# Editing a nanobody against a Bacteroidia acyltransferase domain protein

The target was a phospholipid/glycerol acyltransferase domain-containing protein from Bacteroidia.

Target sequence: MKIISRFILTNILGWKIAGDFPDIPKSVIIFAPHTSYYDGLYGKLYMMTLGIHYKFLSKKEYFKFPLNLLFKAYGSIPVDKNYNYIRHIVELFNGHSQLHIIISPEGQLKKTERWKKGFYYMATGAGVPIIVGYIDYKRKEIGIKGVITNISDYQTTIDTVNDLYQGVKGKYPEKFSLDKRYKHTPKDSLTIYHIAN

Starting nanobody, numbered sequentially along the chain: EVQLVESGGGLVQPGGSLRLSCTASGMTFSSYTTGWYRQAPGNQRELAATIIPDDFTIYADSVKGRFTISRDKNTVYLQMNSLKPEDTAVYYCHLDIEYDPYGDYDYWGQGTQVTVSS

All structures and effects on binding described here were inferred from computational predictions, and none was measured.

## Candidate 1

The edits were T33S in CDR1, P53K and I58L in CDR2, and Y105W in CDR3. The old residues lay against the target: T33 on Y121, P53 on Y83, I58 on G125, and Y105 on R114 and R181.

Predicted affinity fell sharply. The candidate had no reliable docked position, so the loss could not be traced to any one edit.

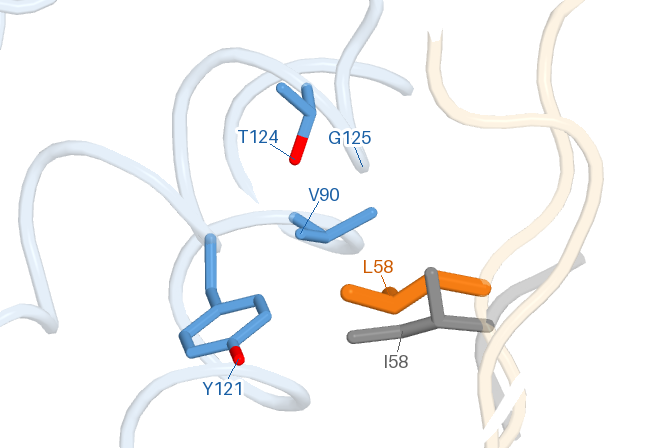
I58L near target V90, Y121, T124 and G125, with the old side chain gray, the new one orange and target residues blue. Here and below, any dashes link polar atoms that lie close in one sampled model; a bond that most other predictions lack is treated as absent in the text.

## Candidate 2

This candidate combined D54S, F56R, I58H and Y105S. In CDR2, D54 had grazed target N84 and R87, F56 had rested on R87 and V90, and I58 on G125. Y105 had leaned on target R114 and R181.

It ranked far worse than the parent and could not be placed with confidence. Trading hydrophobic side chains for polar ones may have cost packing, and the new arginine may have repelled target R87.

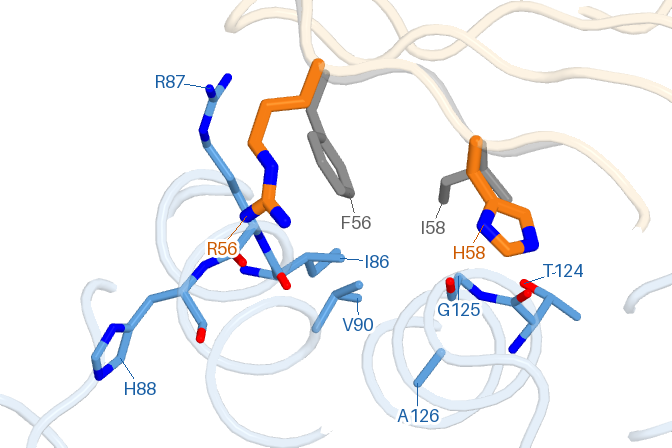
F56R and I58H with target I86, R87, V90 and G125.

## Candidate 3

D54Q came with the CDR3 edits D96T, Y99F and G103N. D96 had formed a salt bridge with target K117 and a hydrogen bond with Y121. D54 had only brushed target N84 and R87, G103 had brushed R114, and Y99 had no lasting contact.

Predicted affinity was much lower, and no dependable complex emerged. Losing the charge at 96 was a plausible but unproven cause.

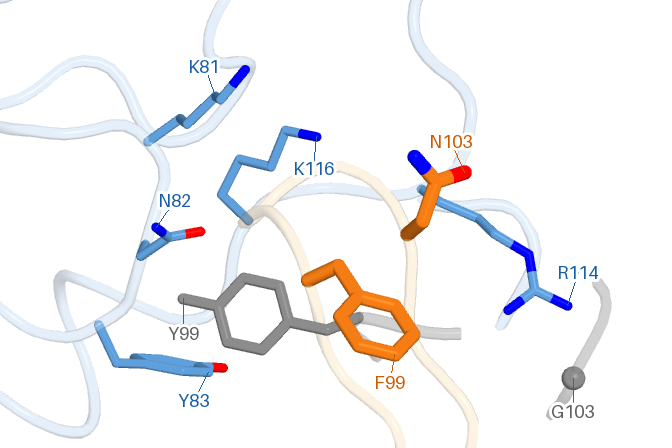
Y99F and G103N near target K81, Y83, R114 and K116.

## Candidate 4

The lone edit Y105E replaced the CDR3 tyrosine that lay against target R114 and R181.

It was predicted to weaken binding. An acid beside arginines sounds attractive, but the glutamate found no stable partner. The ring's packing was apparently lost with nothing to replace it.

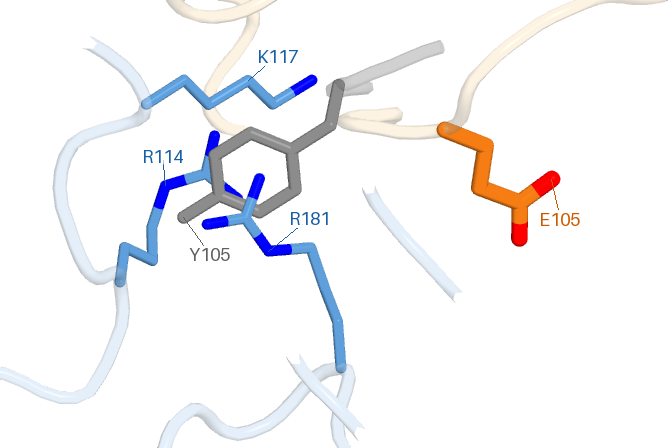
Y105E with target R114, K117 and R181.

## Candidate 5

Next came P53Y, I58T, D96E and Y105P. P53 had touched target Y83 and I58 had touched G125. D96 had bonded to target K117 and Y121, and Y105 had covered R114 and R181.

Predicted affinity decreased steeply, leaving no trustworthy pose. Glutamate kept the charge at 96, though with a longer reach, and proline could have restricted the CDR3 backbone. Their separate effects were unknown.

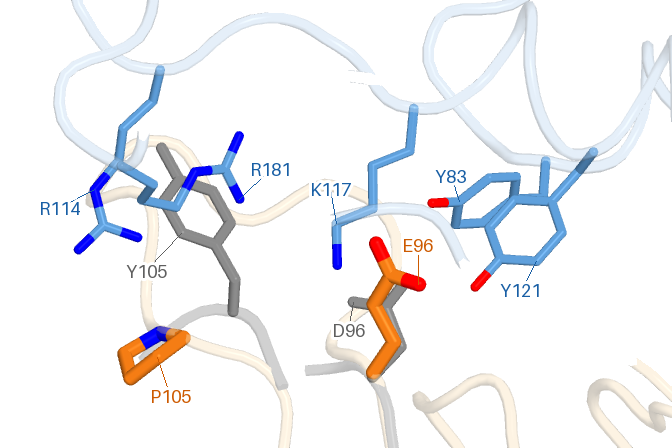
D96E and Y105P with target Y83, R114, K117, Y121 and R181.

## Candidate 6

F56Y added a hydroxyl to the CDR2 ring that sat on target R87 and V90.

The candidate ranked worse. The nanobody shifted, and the tyrosine kept R87 but lost V90, while the backbone of binder G103 gained a hydrogen bond to target R114. The hydroxyl probably suited the nonpolar surface at V90 poorly.

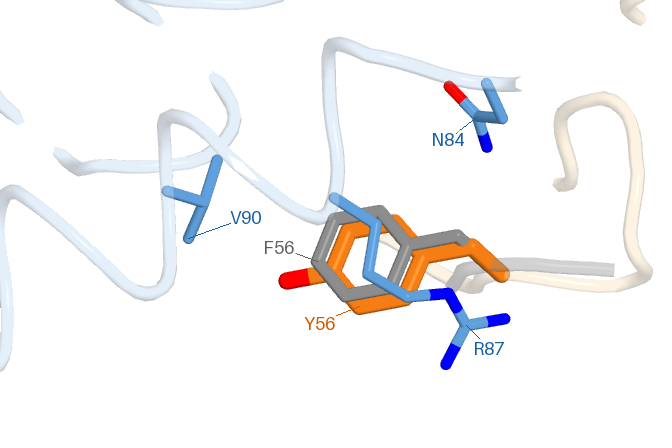
F56Y beside target N84, R87 and V90.

## Candidate 7

Here F56Y was joined by I58F, E98D and Y99M. F56 had contacted target R87 and V90, I58 had contacted G125, and E98 had hydrogen-bonded to Y83. Y99 had no regular partner.

Predicted affinity dropped a long way, and the binding geometry was uncertain. F56Y had already been unfavorable alone. A bulkier residue at 58 or a shorter acid at 98 may have added to the loss.

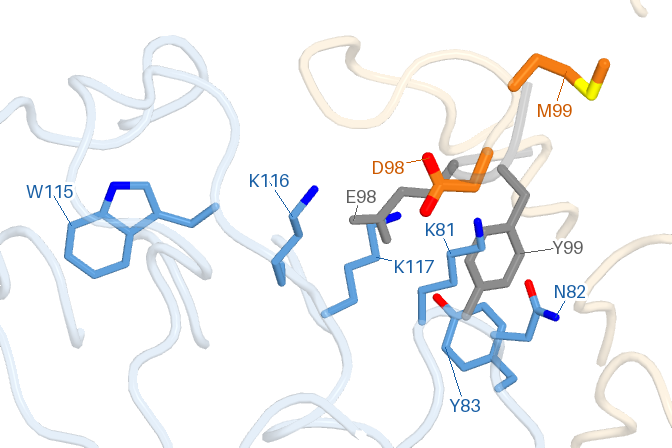
E98D and Y99M near target K81, Y83, K116 and K117.

## Candidate 8

Y102D swapped a CDR3 tyrosine that made no persistent target contact for a small acid.

Predicted affinity rose, and this candidate became the parent. D102 only skimmed target R114, so direct contacts did not explain the gain. Extra negative charge may have suited the nearby basic patch of target R114, K116 and K117.

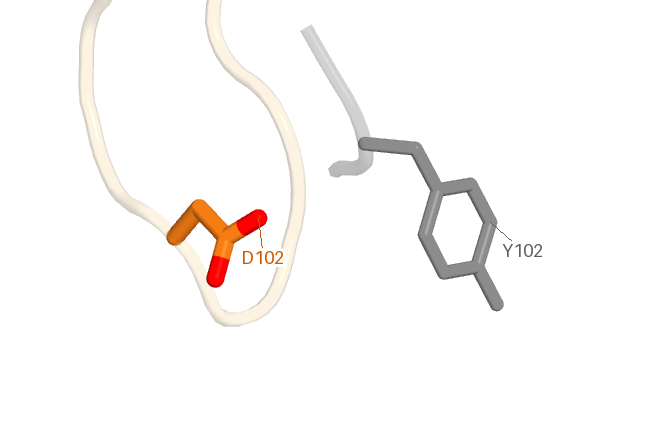
Y102D, with no target residue close enough to be drawn.

## Candidate 9

The edits were F29I, D55G, D96L and Y105E. F29 in CDR1 had no steady contact, and D55 in CDR2 had grazed target R87. D96 had bonded to target K117 and Y121, while Y105 now rested on R114.

Predicted affinity was about unchanged, and the parent stayed. L96 gave up the polar bonds and packed against target Y83, while E105 formed a salt bridge with R114. Framework Y37 gained a hydrogen bond to target Y121, but binder T33 lost its packing there and D106 lost its bond to target Y182. Gains and losses seemed to cancel.

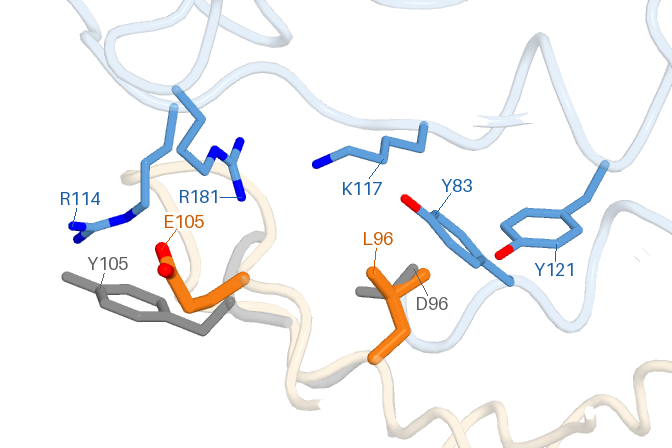
D96L and Y105E with target Y83, R114, K117, Y121 and R181.

## Candidate 10

This set was Y32A, P53G, F56H and D96N. Y32 in CDR1 and P53 had no consistent contacts in the parent. F56 had covered target I86, R87 and V90, and D96 had held K117 and Y121.

The edits were predicted to weaken binding greatly, and the complex could not be modelled convincingly. A more polar ring at 56, an uncharged 96 and a looser CDR2 backbone could each have contributed.

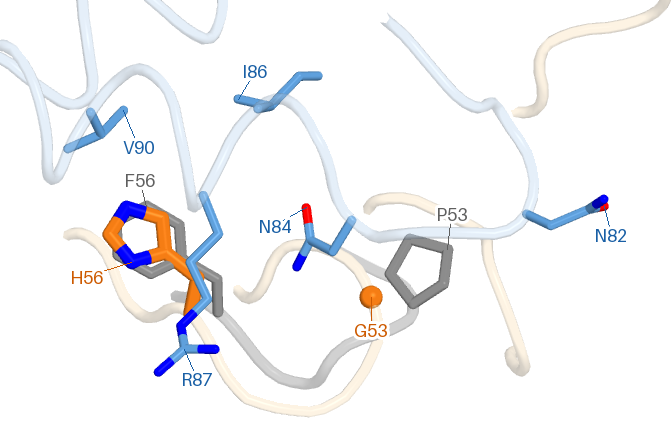
F56H and P53G near target N84, I86, R87 and V90.

## Candidate 11

I52F in CDR2 came with I97V, E98Q and Y105D in CDR3. I52 had just reached target Y83, and E98 had brushed Y83 and K116. I97 had no stable contact, and Y105 had lain on target R114.

Predicted affinity increased, and all these edits were carried forward. F52 packed against target I86 and Y121, and D105 formed salt bridges with R114, K117 and R181. V97 and Q98 made little or no contact, and binder D106 lost its hydrogen bond to target Y182.

Fuller hydrophobic packing and better charge pairing were both likely contributors, though neither was isolated. Given the Y105E results, the value of an acid at 105 probably depended on its length and its neighbors.

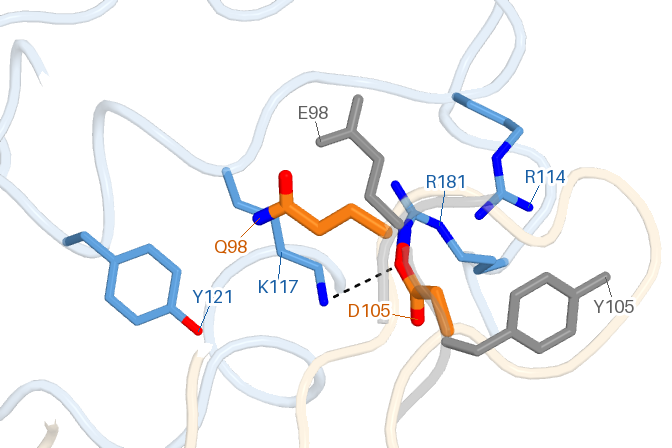
E98Q and Y105D with target R114, K117, Y121 and R181.

## Candidate 12

The next edits were F56L, I58V, D100N and D105G. F56 had spanned target I86, R87 and V90, and I58 had met G125. The backbone of D100 had hydrogen-bonded to target R114, and D105 had paired with R114, K117 and R181.

Predicted affinity was lower. In a shifted pose, L56 no longer reached target V90, and N100 and G105 made no lasting contacts. V58 kept target G125, and the backbone of binder D54 gained a bond to target R87. Reduced packing and lost salt bridges both fitted the decline.

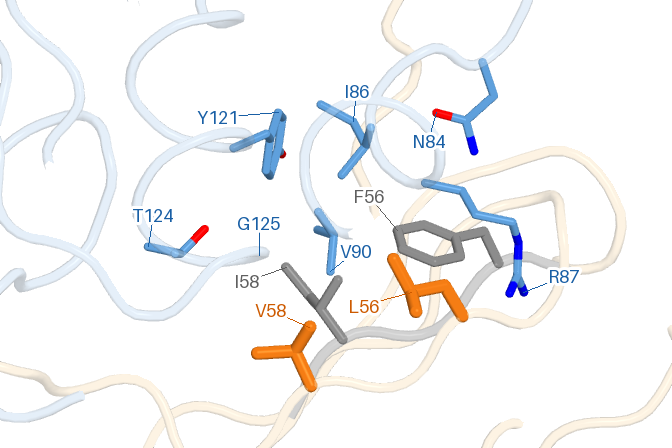
F56L and I58V with target I86, R87, V90 and G125.

## Candidate 13

F52Y was combined with the CDR3 edits H94L, Q98N and P101F. F52 had sat on target I86 and Y121. The others had made only glancing contacts with the target: H94 with Y121, Q98 with R114 and Y121, and P101 with R114.

This candidate ranked worse. Y52 kept its partners, F101 packed on target Y85, I86, K117, G118 and Y121, and binder D102 gained a salt bridge to target K116. The added contacts did not explain the result, although binder F56 lost target I86, perhaps because the new ring competed for that space.

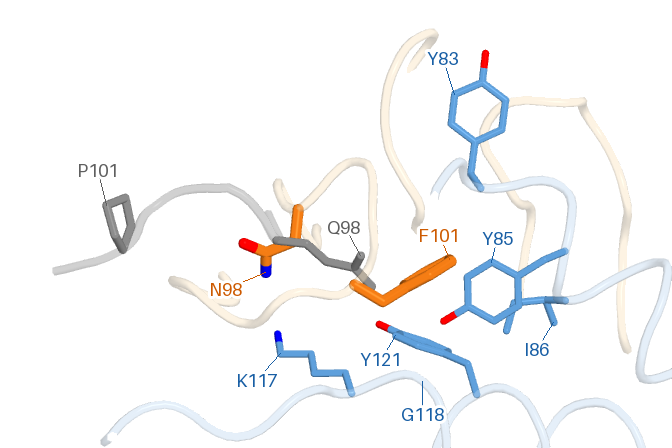
P101F and Q98N with target Y83, Y85, I86, K117 and Y121.

## Candidate 14

This candidate carried F56W, D96R, Q98E and P101E. F56 had lain across target I86, R87 and V90, and D96 had bonded to K117 and Y121. Q98 had grazed target R114 and Y121, and P101 had grazed R114.

Predicted affinity fell heavily. W56 kept the same partners, and the new glutamates hardly reached the target. R96 packed on target Y121 but lost the salt bridge to K117, making the charge reversal a likely culprit. Binder T33 also lost target Y121, and framework R45 gained contacts with target D153 as framework W108 lost its own.

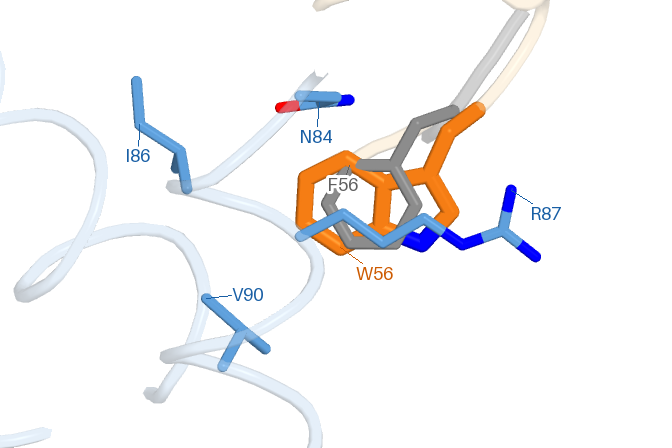
F56W beside target N84, I86, R87 and V90.

## Candidate 15

G103V added a small branched side chain where the CDR3 glycine had barely reached target R114.

Predicted affinity held about level, and the edit was not kept. Valine made the same marginal contact, suggesting that the position tolerated a side chain but gained little from this one.

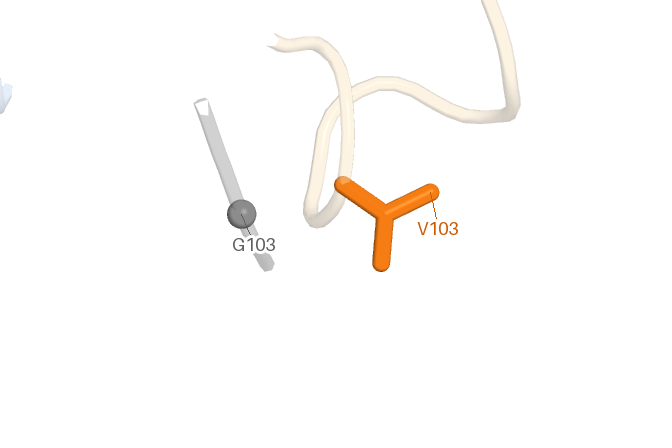
G103V, with no target residue near enough to be shown.

## Candidate 16

S31T, T33V and T34A in CDR1 came with G103Y. T33 had rested on target Y121, and G103 had skimmed R114. S31 and T34 had no regular target contacts.

The combination was predicted to strengthen binding and became the parent. V33 packed on both target Y83 and Y121, Y103 lay against R114, and binder D106 regained its hydrogen bond to target Y182. T31 and A34 still made no steady contact.

Valine is shaped like threonine but lacks the hydroxyl, which probably suited the aromatic surface. Tyrosine offered R114 a broad ring to lean on. Either could have driven the gain, as could indirect effects on the loops.

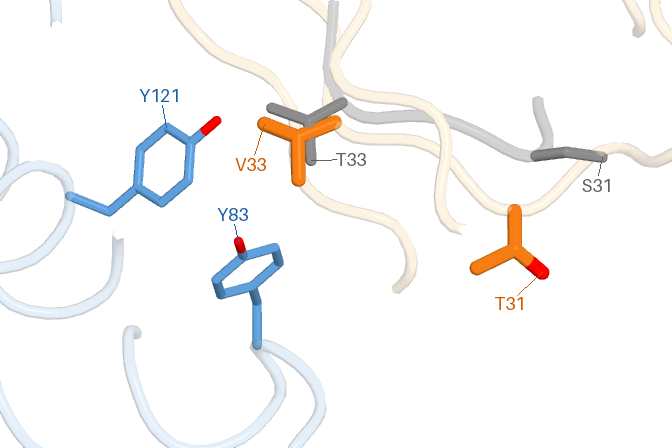
T33V and S31T near target Y83 and Y121.

## Candidate 17

The edits were T57K, D96L, D102Y and Y103N. T57 in CDR2 had no stable contact. D96 had bonded to target Y83, Y121 and K117, D102 had formed a salt bridge with K116, and Y103 had packed on R114.

Predicted affinity was far lower, with no credible pose. D96L had appeared in Candidate 9 without a net loss, so it could not simply be blamed. Removing acids while adding a lysine probably worsened the match to the basic target surface.

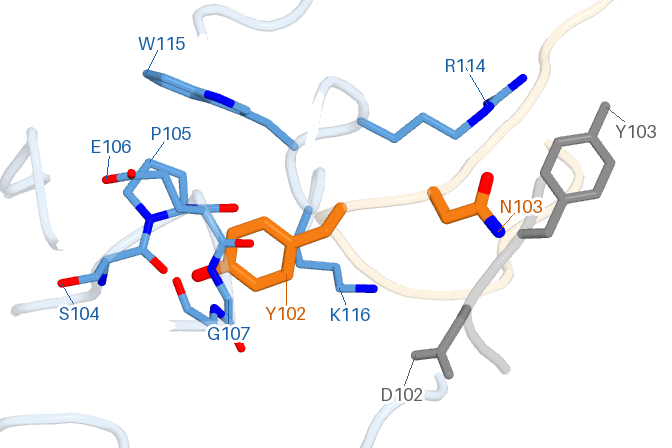
D102Y and Y103N near target Q108, R114, W115 and K116.

## The best design and what the target wants

Candidate 16 was the best design and ranked far better than the start, with a confidently predicted interface. It carried S31T, T33V, T34A, I52F, I97V, E98Q, Y102D, G103Y and Y105D.

Final sequence: EVQLVESGGGLVQPGGSLRLSCTASGMTFSTYVAGWYRQAPGNQRELAATIFPDDFTIYADSVKGRFTISRDKNTVYLQMNSLKPEDTAVYYCHLDVQYDPDYDDDYWGQGTQVTVSS

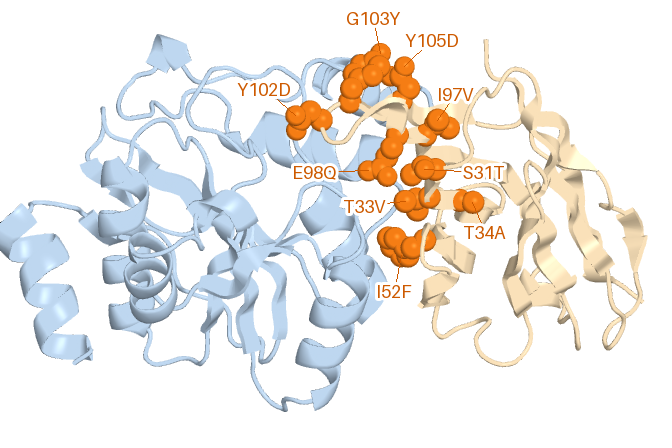
The final complex, with the target pale blue, the nanobody pale orange and the side chains that differ from the start as orange spheres.

The predictions favored nonpolar side chains against target Y83, I86, V90, Y121 and G125, supplied by binder V33, F52, F56 and I58. Phenylalanine at 56 covered target I86, R87 and V90, with binder D54 pairing with R87. Every candidate that replaced F56 ranked worse, though only tyrosine was tried alone.

They also favored an acidic CDR3 against the basic patch. In the final model, binder D96 and D106 paired with target K117, D102 with K116, D104 with K117 and R181, and D105 with R114, on which binder Y103 also packed. Only Y102D showed a benefit in isolation. The unedited framework residues Y37, Q44, R45 and W108 completed the interface around target Y120, S152 and D153.

By these predictions, the things to avoid were polar substitutions at 56, added positive charge facing the basic residues, and stripping acids from CDR3 without compensating contacts. Acids still needed the right placement, as Y105E showed, and extra bulk such as F101 did not guarantee a better ranking.